Side-chain recognition at the surface of a DUF6285 protein

The site on this target, a DUF6285 domain-containing protein from Pseudomonadota, posed a problem of mixed chemistry. Its helices exposed hydrocarbon side chains among acids and bases, beside a loop rich in polar groups. A partner had to cover the hydrocarbon while compensating any polar group it stripped of water.

The target sequence was: MKSEPSIEELLQAVIEFIENSVIPKLEGHDKFHAHVAKNTLGIVLREIMLLRDYDEKEVARLKNILSKDDNIKELNKLLSEKIRNGEININDDSLKDHLIRTTMAKLSIDQPHYSGYLKGKEDNYPNDSES

The starting design, a 76-residue minibinder, was: MSTVIEILSEWFGDEDDPLYELLVKIAERMSEDKVQELLDKALDSYESDPNASYSRYGFRPNDPLAFNFLEALRKS

Computed backbone of the complex, before any changes:
């Protein structure tokens, strides 16, 4: 049991204050800047919560595609070289799935409200609306 | 750098980001007409998105455009 709020709890509290108590009272430039501030904090919060898990999943997919066990930087470098050389077909379903999932992970952190992302989740994973 | 590479560099900037490098390599394996078709679709989808202004509060459009490009590629 923690004896004090987590970083995530502190960030969530500030975000809620800005959203619920600050933004409704503002207009014009101040309201725009308050939205920017809230959005920036939301990105930081989601990165803290999600990035490690997404990196692990990215590495797992890369290992399967490349049949190699290495760190994420070396795996991405190898993938790039194999695409350039034609050793991996750009129409390969595993490659396309990997790139879509990697890009969706980025969007879930930095732009989770983007309508294309939300629609893409539904279209690409219809049996799993949470992936 | 080819016209395709110049367009993708504008969208993703100067990046060490592996996604940008992969997208450029993928585009280099396609005809220019196909790449242009996918880029047009990706941009049209982004510009028509009602939430685009929300996504622009301190962000570049890189990740939405990369996603739109990849979705267009996957469905083609």
């Amino acid at each position: 049991m923690k004896s004090e709020p987590s970083i995530e709890e502190l960030l969530q509290a500030v975000i809620e204050f800005i959203e619920n108590s600050v933004i409704p009272k503002l207009e014009g430039h101040d309201k725009f800047h308050a939205h920017v501030a809230k959005n920036t904090l939301g990105i930081v919060l989601r990165e803290i919560m999600l990035l490690r898990d997404y990196d692990e999943k990215e590495v797992a997919r890369l290992k399967n595609i490349l049949s190699k066990d290495d760190n994420i930087k070396e795996l991405n470098k190898l993938l790039s070289e194999k695409i350039r050389n034609g050793e991996i077909n750009i129409n390969d379903d595993s490659l396309k799935d990997h790139l879509i999932r990697t890009t969706m992970a980025k969007l879930s952190i930095d732009q989770p409200h983007y309508s294309g992302y939300l629609k893409g989740k539904e279209d690409n994973y219809p049996n799993d609306s949470e992936s | 750098m080819s016209t395709v590479i110049e367009i993708l560099s504008e969208w993703f900037g100067d990046e060490d980001d592996p996604l940008y490098e992969l997208l450029v390599k993928i585009a280099e394996r396609m005809s220019e007409d196909k790449v242009q078709e996918l880029l047009d679709k990706a941009l049209d989808s982004y510009e028509s998105d009602p939430n685009a202004s929300y996504s622009r509060y301190g962000f570049r459009p890189n990740d939405p455009l990369a996603f739109n490009f990849l979705e267009a590629l996957r469905k083609s």

The structures and all effects on binding were a prediction model's estimates, presumably reasonable but never measured. Each step mutated the template, meaning the best design so far, and was judged against it.

At the outset, the binder's second helix lay along the target's Leu79, Ile83 and Ile90, and its fifth helix covered target residues from Lys96 to Leu107. The binder's fourth helix and flanking loops met the target's Phe32, Ile43 and the loop from Gln111 to Tyr114.

In the first step, the binder bearing Ile26 to Glu and Asn68 to Val was predicted to stick to the target about as well as the template. Ile26 had rested on the target's Ile83 and Ile90, whereas glutamate only grazed Ile90 and Asn91. Valine could not keep Asn68's hydrogen bond to the target's Tyr114. The binder shifted, losing Asp17's salt bridge to target Lys106 but finding contacts with target Lys77, Leu79 and Ile83, which may have offset the losses. The template was unchanged.

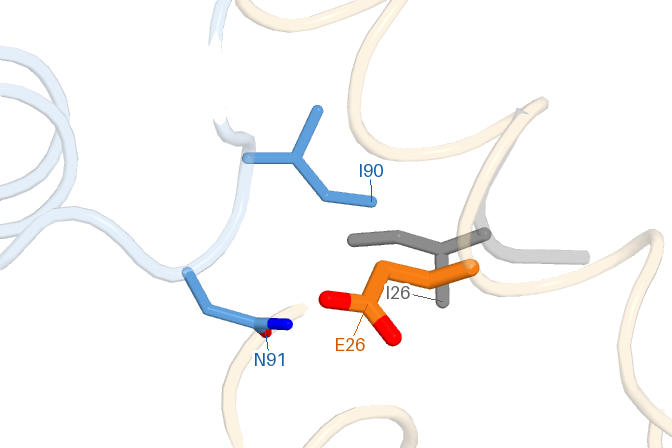
Ile26 to Glu near target Ile90 and Asn91, with the old binder laid onto the new pose, the old side chain gray, the new one orange and target residues blue. Here and below, any dashes link polar atoms that lie close in one sampled model; the text counts only contacts that most of the models share.

With Tyr57 to Ile and Leu70 to Gln, the template was expected to remain by far the better binder. Tyr57 had lain against the target's Phe32 and His35, and Leu70 against its Leu99 and Ile100. The variant could not be placed reliably on the target. Removing an aromatic ring and bringing an amide to a nonpolar patch were both plausible causes.

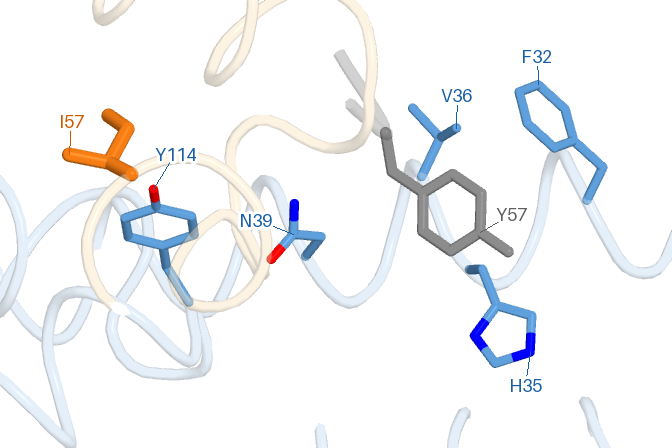
Tyr57 to Ile, laid onto the earlier pose, near target Phe32, His35 and Tyr114.

As a variant of the template, Ile26 to Val with Gly58 to Ala was computed to be about an equally effective binder. Valine, one carbon shorter, still reached the target's Ile83 and Ile90. Alanine brushed target Ile43 where glycine had no steady partner, while binder Tyr46 and Phe59 left target Tyr114 and Asn39, respectively. The pair was not retained.

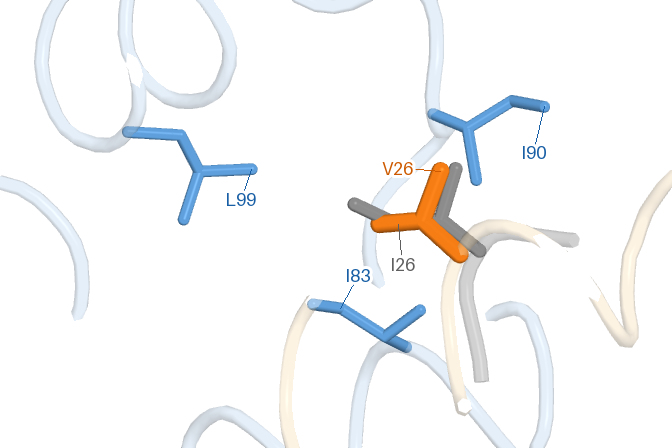
Ile26 to Val beside target Ile83, Ile90 and Leu99.

When Ile26 to Val was combined with Phe59 to Arg, predicted binding went up. Valine again preserved isoleucine's contacts. Phe59 had touched the target's Asn39, Ile43 and Gln111; arginine kept Ile43 and formed salt bridges with target Glu47 and Asp110. Its hydrocarbon stem and cationic tip suited a nonpolar spot bordered by acids, making it the likelier source of the gain, although it was never tested alone. Binder Leu73 also settled against target Lys96. Both mutations entered the template.

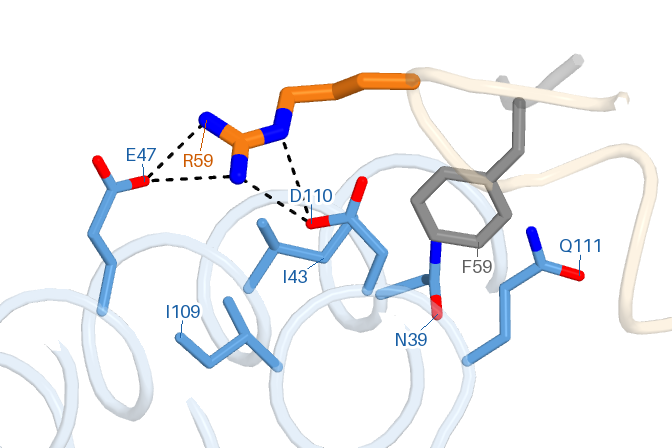
Phe59 to Arg among target Ile43, Glu47, Asp110 and Gln111.

The binder bearing Val24 to Ile and Phe67 to Leu was modelled as sticking better than the template. Neither residue at position 24 steadily touched the target. Phe67 had spread across the target's Thr103, Met104, Leu107, Gly116, Tyr117 and Gly120, while leucine concentrated on Met104 and Leu107. The narrower contact did not itself explain the gain. Leucine may have fitted more comfortably, or isoleucine may have helped the binder's own fold. Both were carried forward.

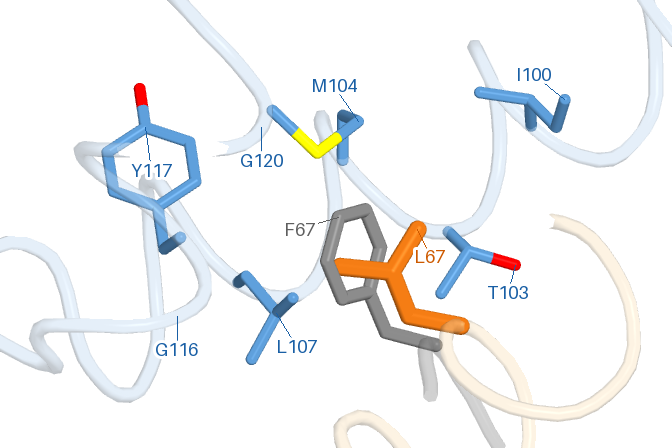
Phe67 to Leu near target Thr103, Met104, Leu107 and Tyr117.

Leu73 to Ile, made alone, left the template the better binder in the prediction. Leucine had packed against the target's Lys96, which isoleucine scarcely reached, and the hydrogen bond from binder Glu71 to target Asn124 disappeared. These isomers differ in where they branch, and branching next to the backbone probably suited this helical position less well.

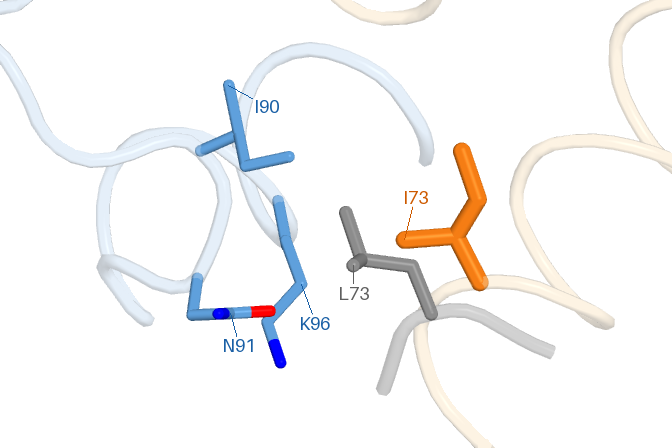
Leu73 to Ile near target Ile90, Asn91 and Lys96.

The variant with Leu22 to Phe and Pro64 to Val was predicted to be a weaker binder than the template. The ring extended Leu22's contact with target Leu99 to Ile90, Leu95 and Lys96. Valine kept proline's contact with target Tyr114 but lost Leu107, and binder Arg74 left target Ile100. Crowding by the ring or the loss of proline's rigidity could have been responsible.

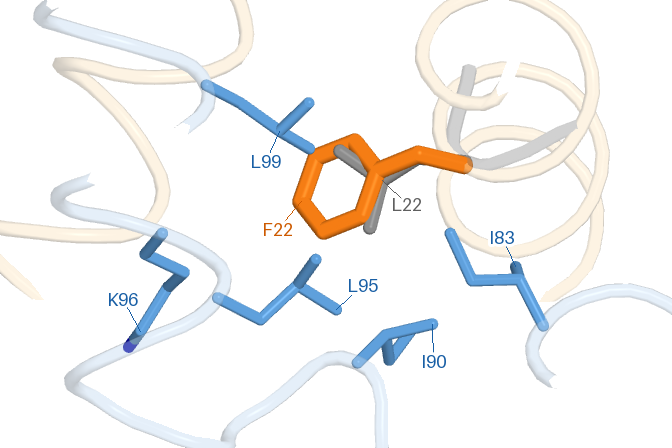
Leu22 to Phe among target Ile90, Leu95, Lys96 and Leu99.

On making Asp16 to Trp and Arg56 to Met, computed binding went down. Neither original residue had a steady partner. Tryptophan now lay on the target's Lys77, Ser80, Glu81 and Arg84, and methionine on its Val36 and Thr40, while binder Glu71 lost its bond to target Asn124. Covering such charged groups with an indole may have cost more in hydration than it returned in packing, though the methionine's share was unknown.

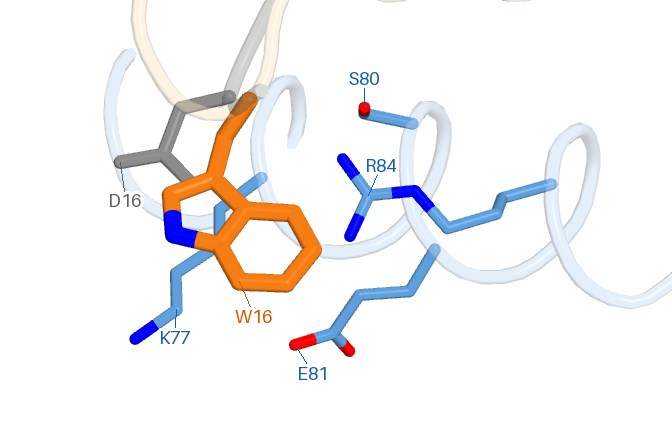
Asp16 to Trp beside target Lys77, Ser80, Glu81 and Arg84.

The binder bearing Leu22 to Lys and Ser53 to Gly was expected to stick far less well than the template. Leu22 had touched the target's Leu99, Ser53 had no regular partner, and the variant yielded no trustworthy arrangement with the target. Lysine would have brought a charge into hydrocarbon surroundings, while glycine could have loosened the binder's fourth helix.

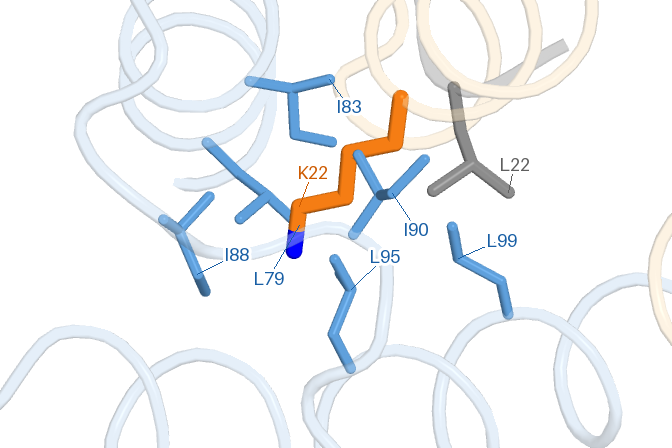
Leu22 to Lys, laid onto the earlier pose, among target Leu79, Ile83, Leu95 and Leu99.

With Glu15 to Gln and Pro64 to Met in place, the template remained the better binder by computation. Position 15 stayed clear of the target. Methionine touched target Gln111 and Tyr114 but, like valine before it, gave up Leu107. The repetition suggested that proline's compact ring fitted best here, although each replacement had come with another mutation.

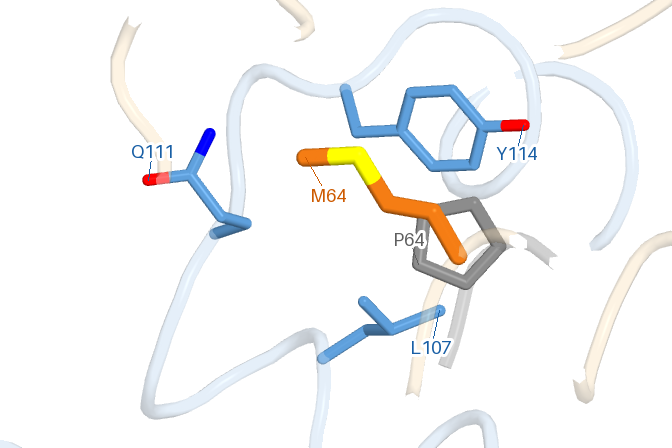
Pro64 to Met near target Leu107, Gln111 and Tyr114.

As a variant of the template, Arg29 to Lys with Arg74 to Leu was a weaker binder in the model. Lysine preserved Arg29's packing on the target's Ile90. Leucine kept Arg74's contact with target Ile100 and added Lys96, but could not hydrogen-bond to target Asn124 as arginine had. Binder Glu71 lost its bond to that residue too, so extra packing may have been a poor exchange for polar pairing.

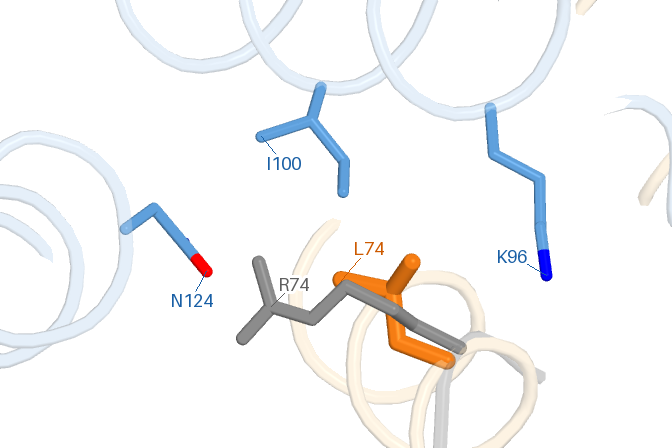
Arg74 to Leu near target Lys96, Ile100 and Asn124.

When Ser55 to Arg was made alone, predicted binding fell. Serine had lightly touched the target's Asp110 and Gln111, but arginine found no lasting partner. Binder Tyr46 gained contact with target Gln111, and binder Glu71 again lost target Asn124. A nearby acid was apparently insufficient unless the cation could be directed toward it.

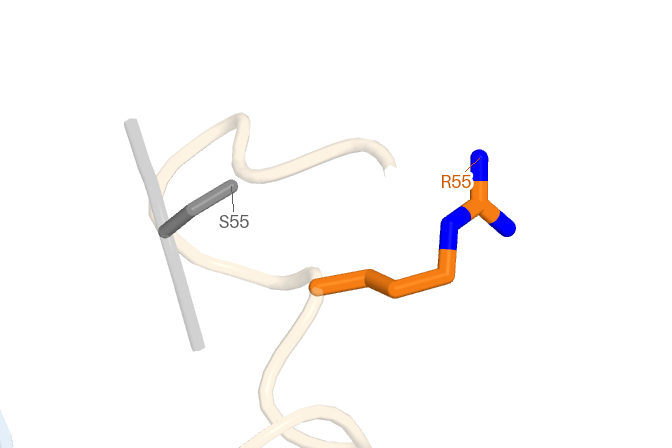
Ser55 to Arg, with the old binder laid onto the new pose and no target residue close enough to be drawn.

The binder bearing Glu21 to Tyr and Val26 to Trp was predicted to stick much worse than the template. Glu21 had just grazed the target's Ser80, whereas tyrosine covered Ser80, Ile83 and Arg84. Tryptophan kept valine's contact with target Ile90, bonded to its backbone and reached Asn91. These additions did not explain the decline, though two bulky rings on one helix may have hindered its seating.

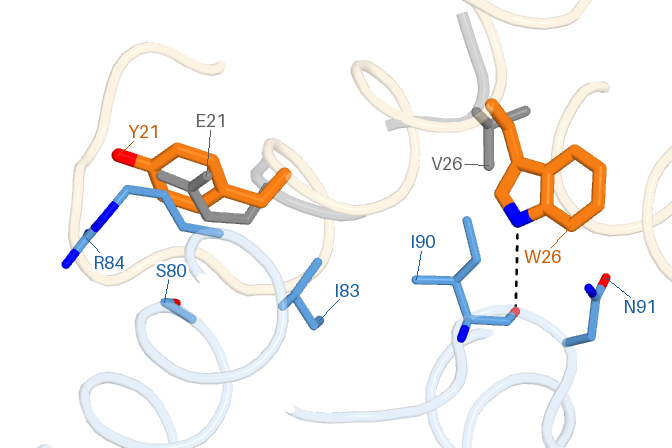
Glu21 to Tyr and Val26 to Trp along target Ser80, Ile83, Arg84, Ile90 and Asn91.

Asp49 to Ser, on its own, left the template the stronger predicted binder. Aspartate had hydrogen-bonded to both the backbone and the side chain of the target's Ser115, while serine held no steady contact. The shorter, neutral group presumably could not replace the carboxylate as an acceptor.

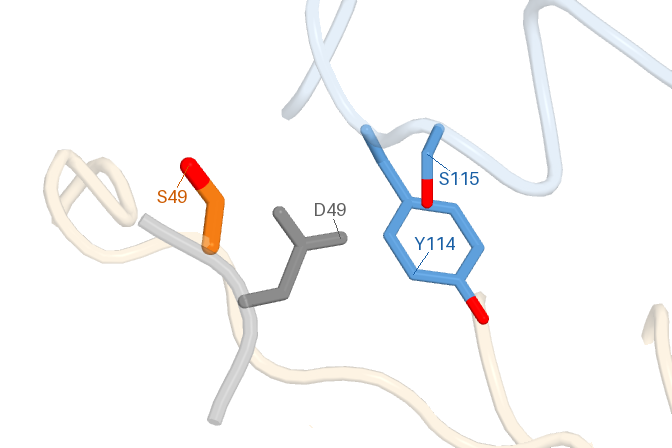
Asp49 to Ser beside target Tyr114 and Ser115.

The variant combining Glu15 to Asp with Leu22 to Phe was computed to bind more weakly than the template. Position 15, previously unengaged, bonded through its backbone to the target's Ser80 and Arg84. Phenylalanine again reached beyond target Leu99 to Ile90, Leu95 and Lys96. Its presence in two unfavorable pairs suggested, without proving, that the ring was too large.

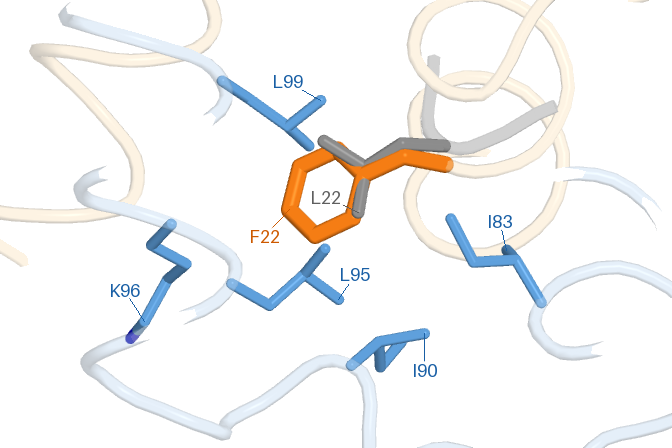
Leu22 to Phe near target Ile83, Ile90, Leu95 and Leu99.

On making Gly58 to Ser, predicted binding rose. Where glycine had no steady contact, serine hydrogen-bonded to the target's Asp110 and Gln111 and packed against the latter. Binder Ser55 also gained a bond to target Gln111. Alanine had brought no evident benefit here, albeit in an earlier template and with another mutation, so the hydroxyl probably mattered. Serine was retained.

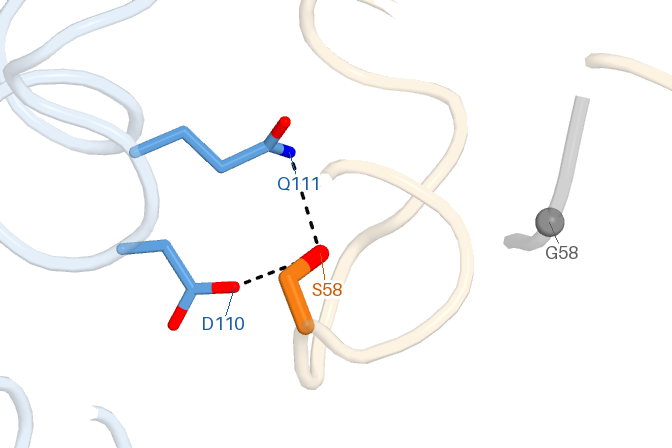
Gly58 to Ser beside target Asp110 and Gln111, with the old binder laid onto the new pose.

This was the best design overall, with a confidently modelled interface and far better predicted binding than the start. It carried Val24 to Ile, Ile26 to Val, Gly58 to Ser, Phe59 to Arg and Phe67 to Leu.

Its sequence was: MSTVIEILSEWFGDEDDPLYELLIKVAERMSEDKVQELLDKALDSYESDPNASYSRYSRRPNDPLALNFLEALRKS

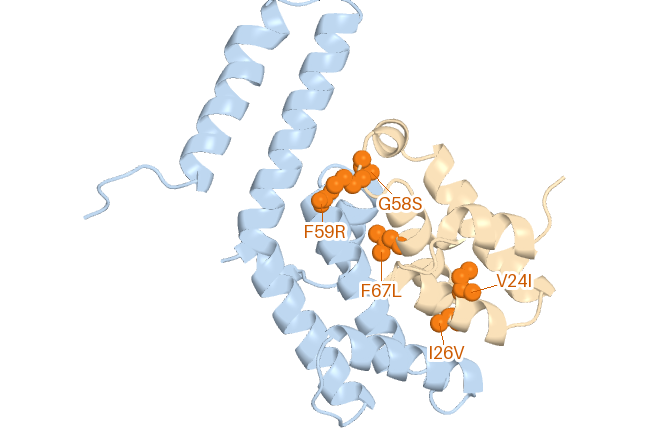
The final complex, with the target pale blue, the binder pale orange and side chains that differ from the start as orange spheres.

On the target's nonpolar faces, the predictions favored aliphatic side chains of moderate size. Binder Leu22 and Val26 covered the patch formed by target Leu79, Ile83, Ile90 and Leu99, while binder Pro64, Leu67, Leu70 and Leu73 followed the target helix from Leu107 back to Lys96. Binder Tyr57 supplied a ring against target Phe32. At the polar margin, they favored a long cation at binder position 59 for target Glu47 and Asp110, a small hydroxyl at 58 for Asp110 and Gln111, and a carboxylate at 49 for Ser115.

The clearest substitutions to avoid were isoleucine at binder position 73, arginine at 55 and serine at 49. Paired mutations argued more tentatively against added aromatic bulk at 16, 21, 22 or 26, charge at 22, an amide at 70, and replacing Tyr57, Pro64 or Arg74. Throughout, matching shape and polar partners counted for more in the predictions than enlarging the area of contact.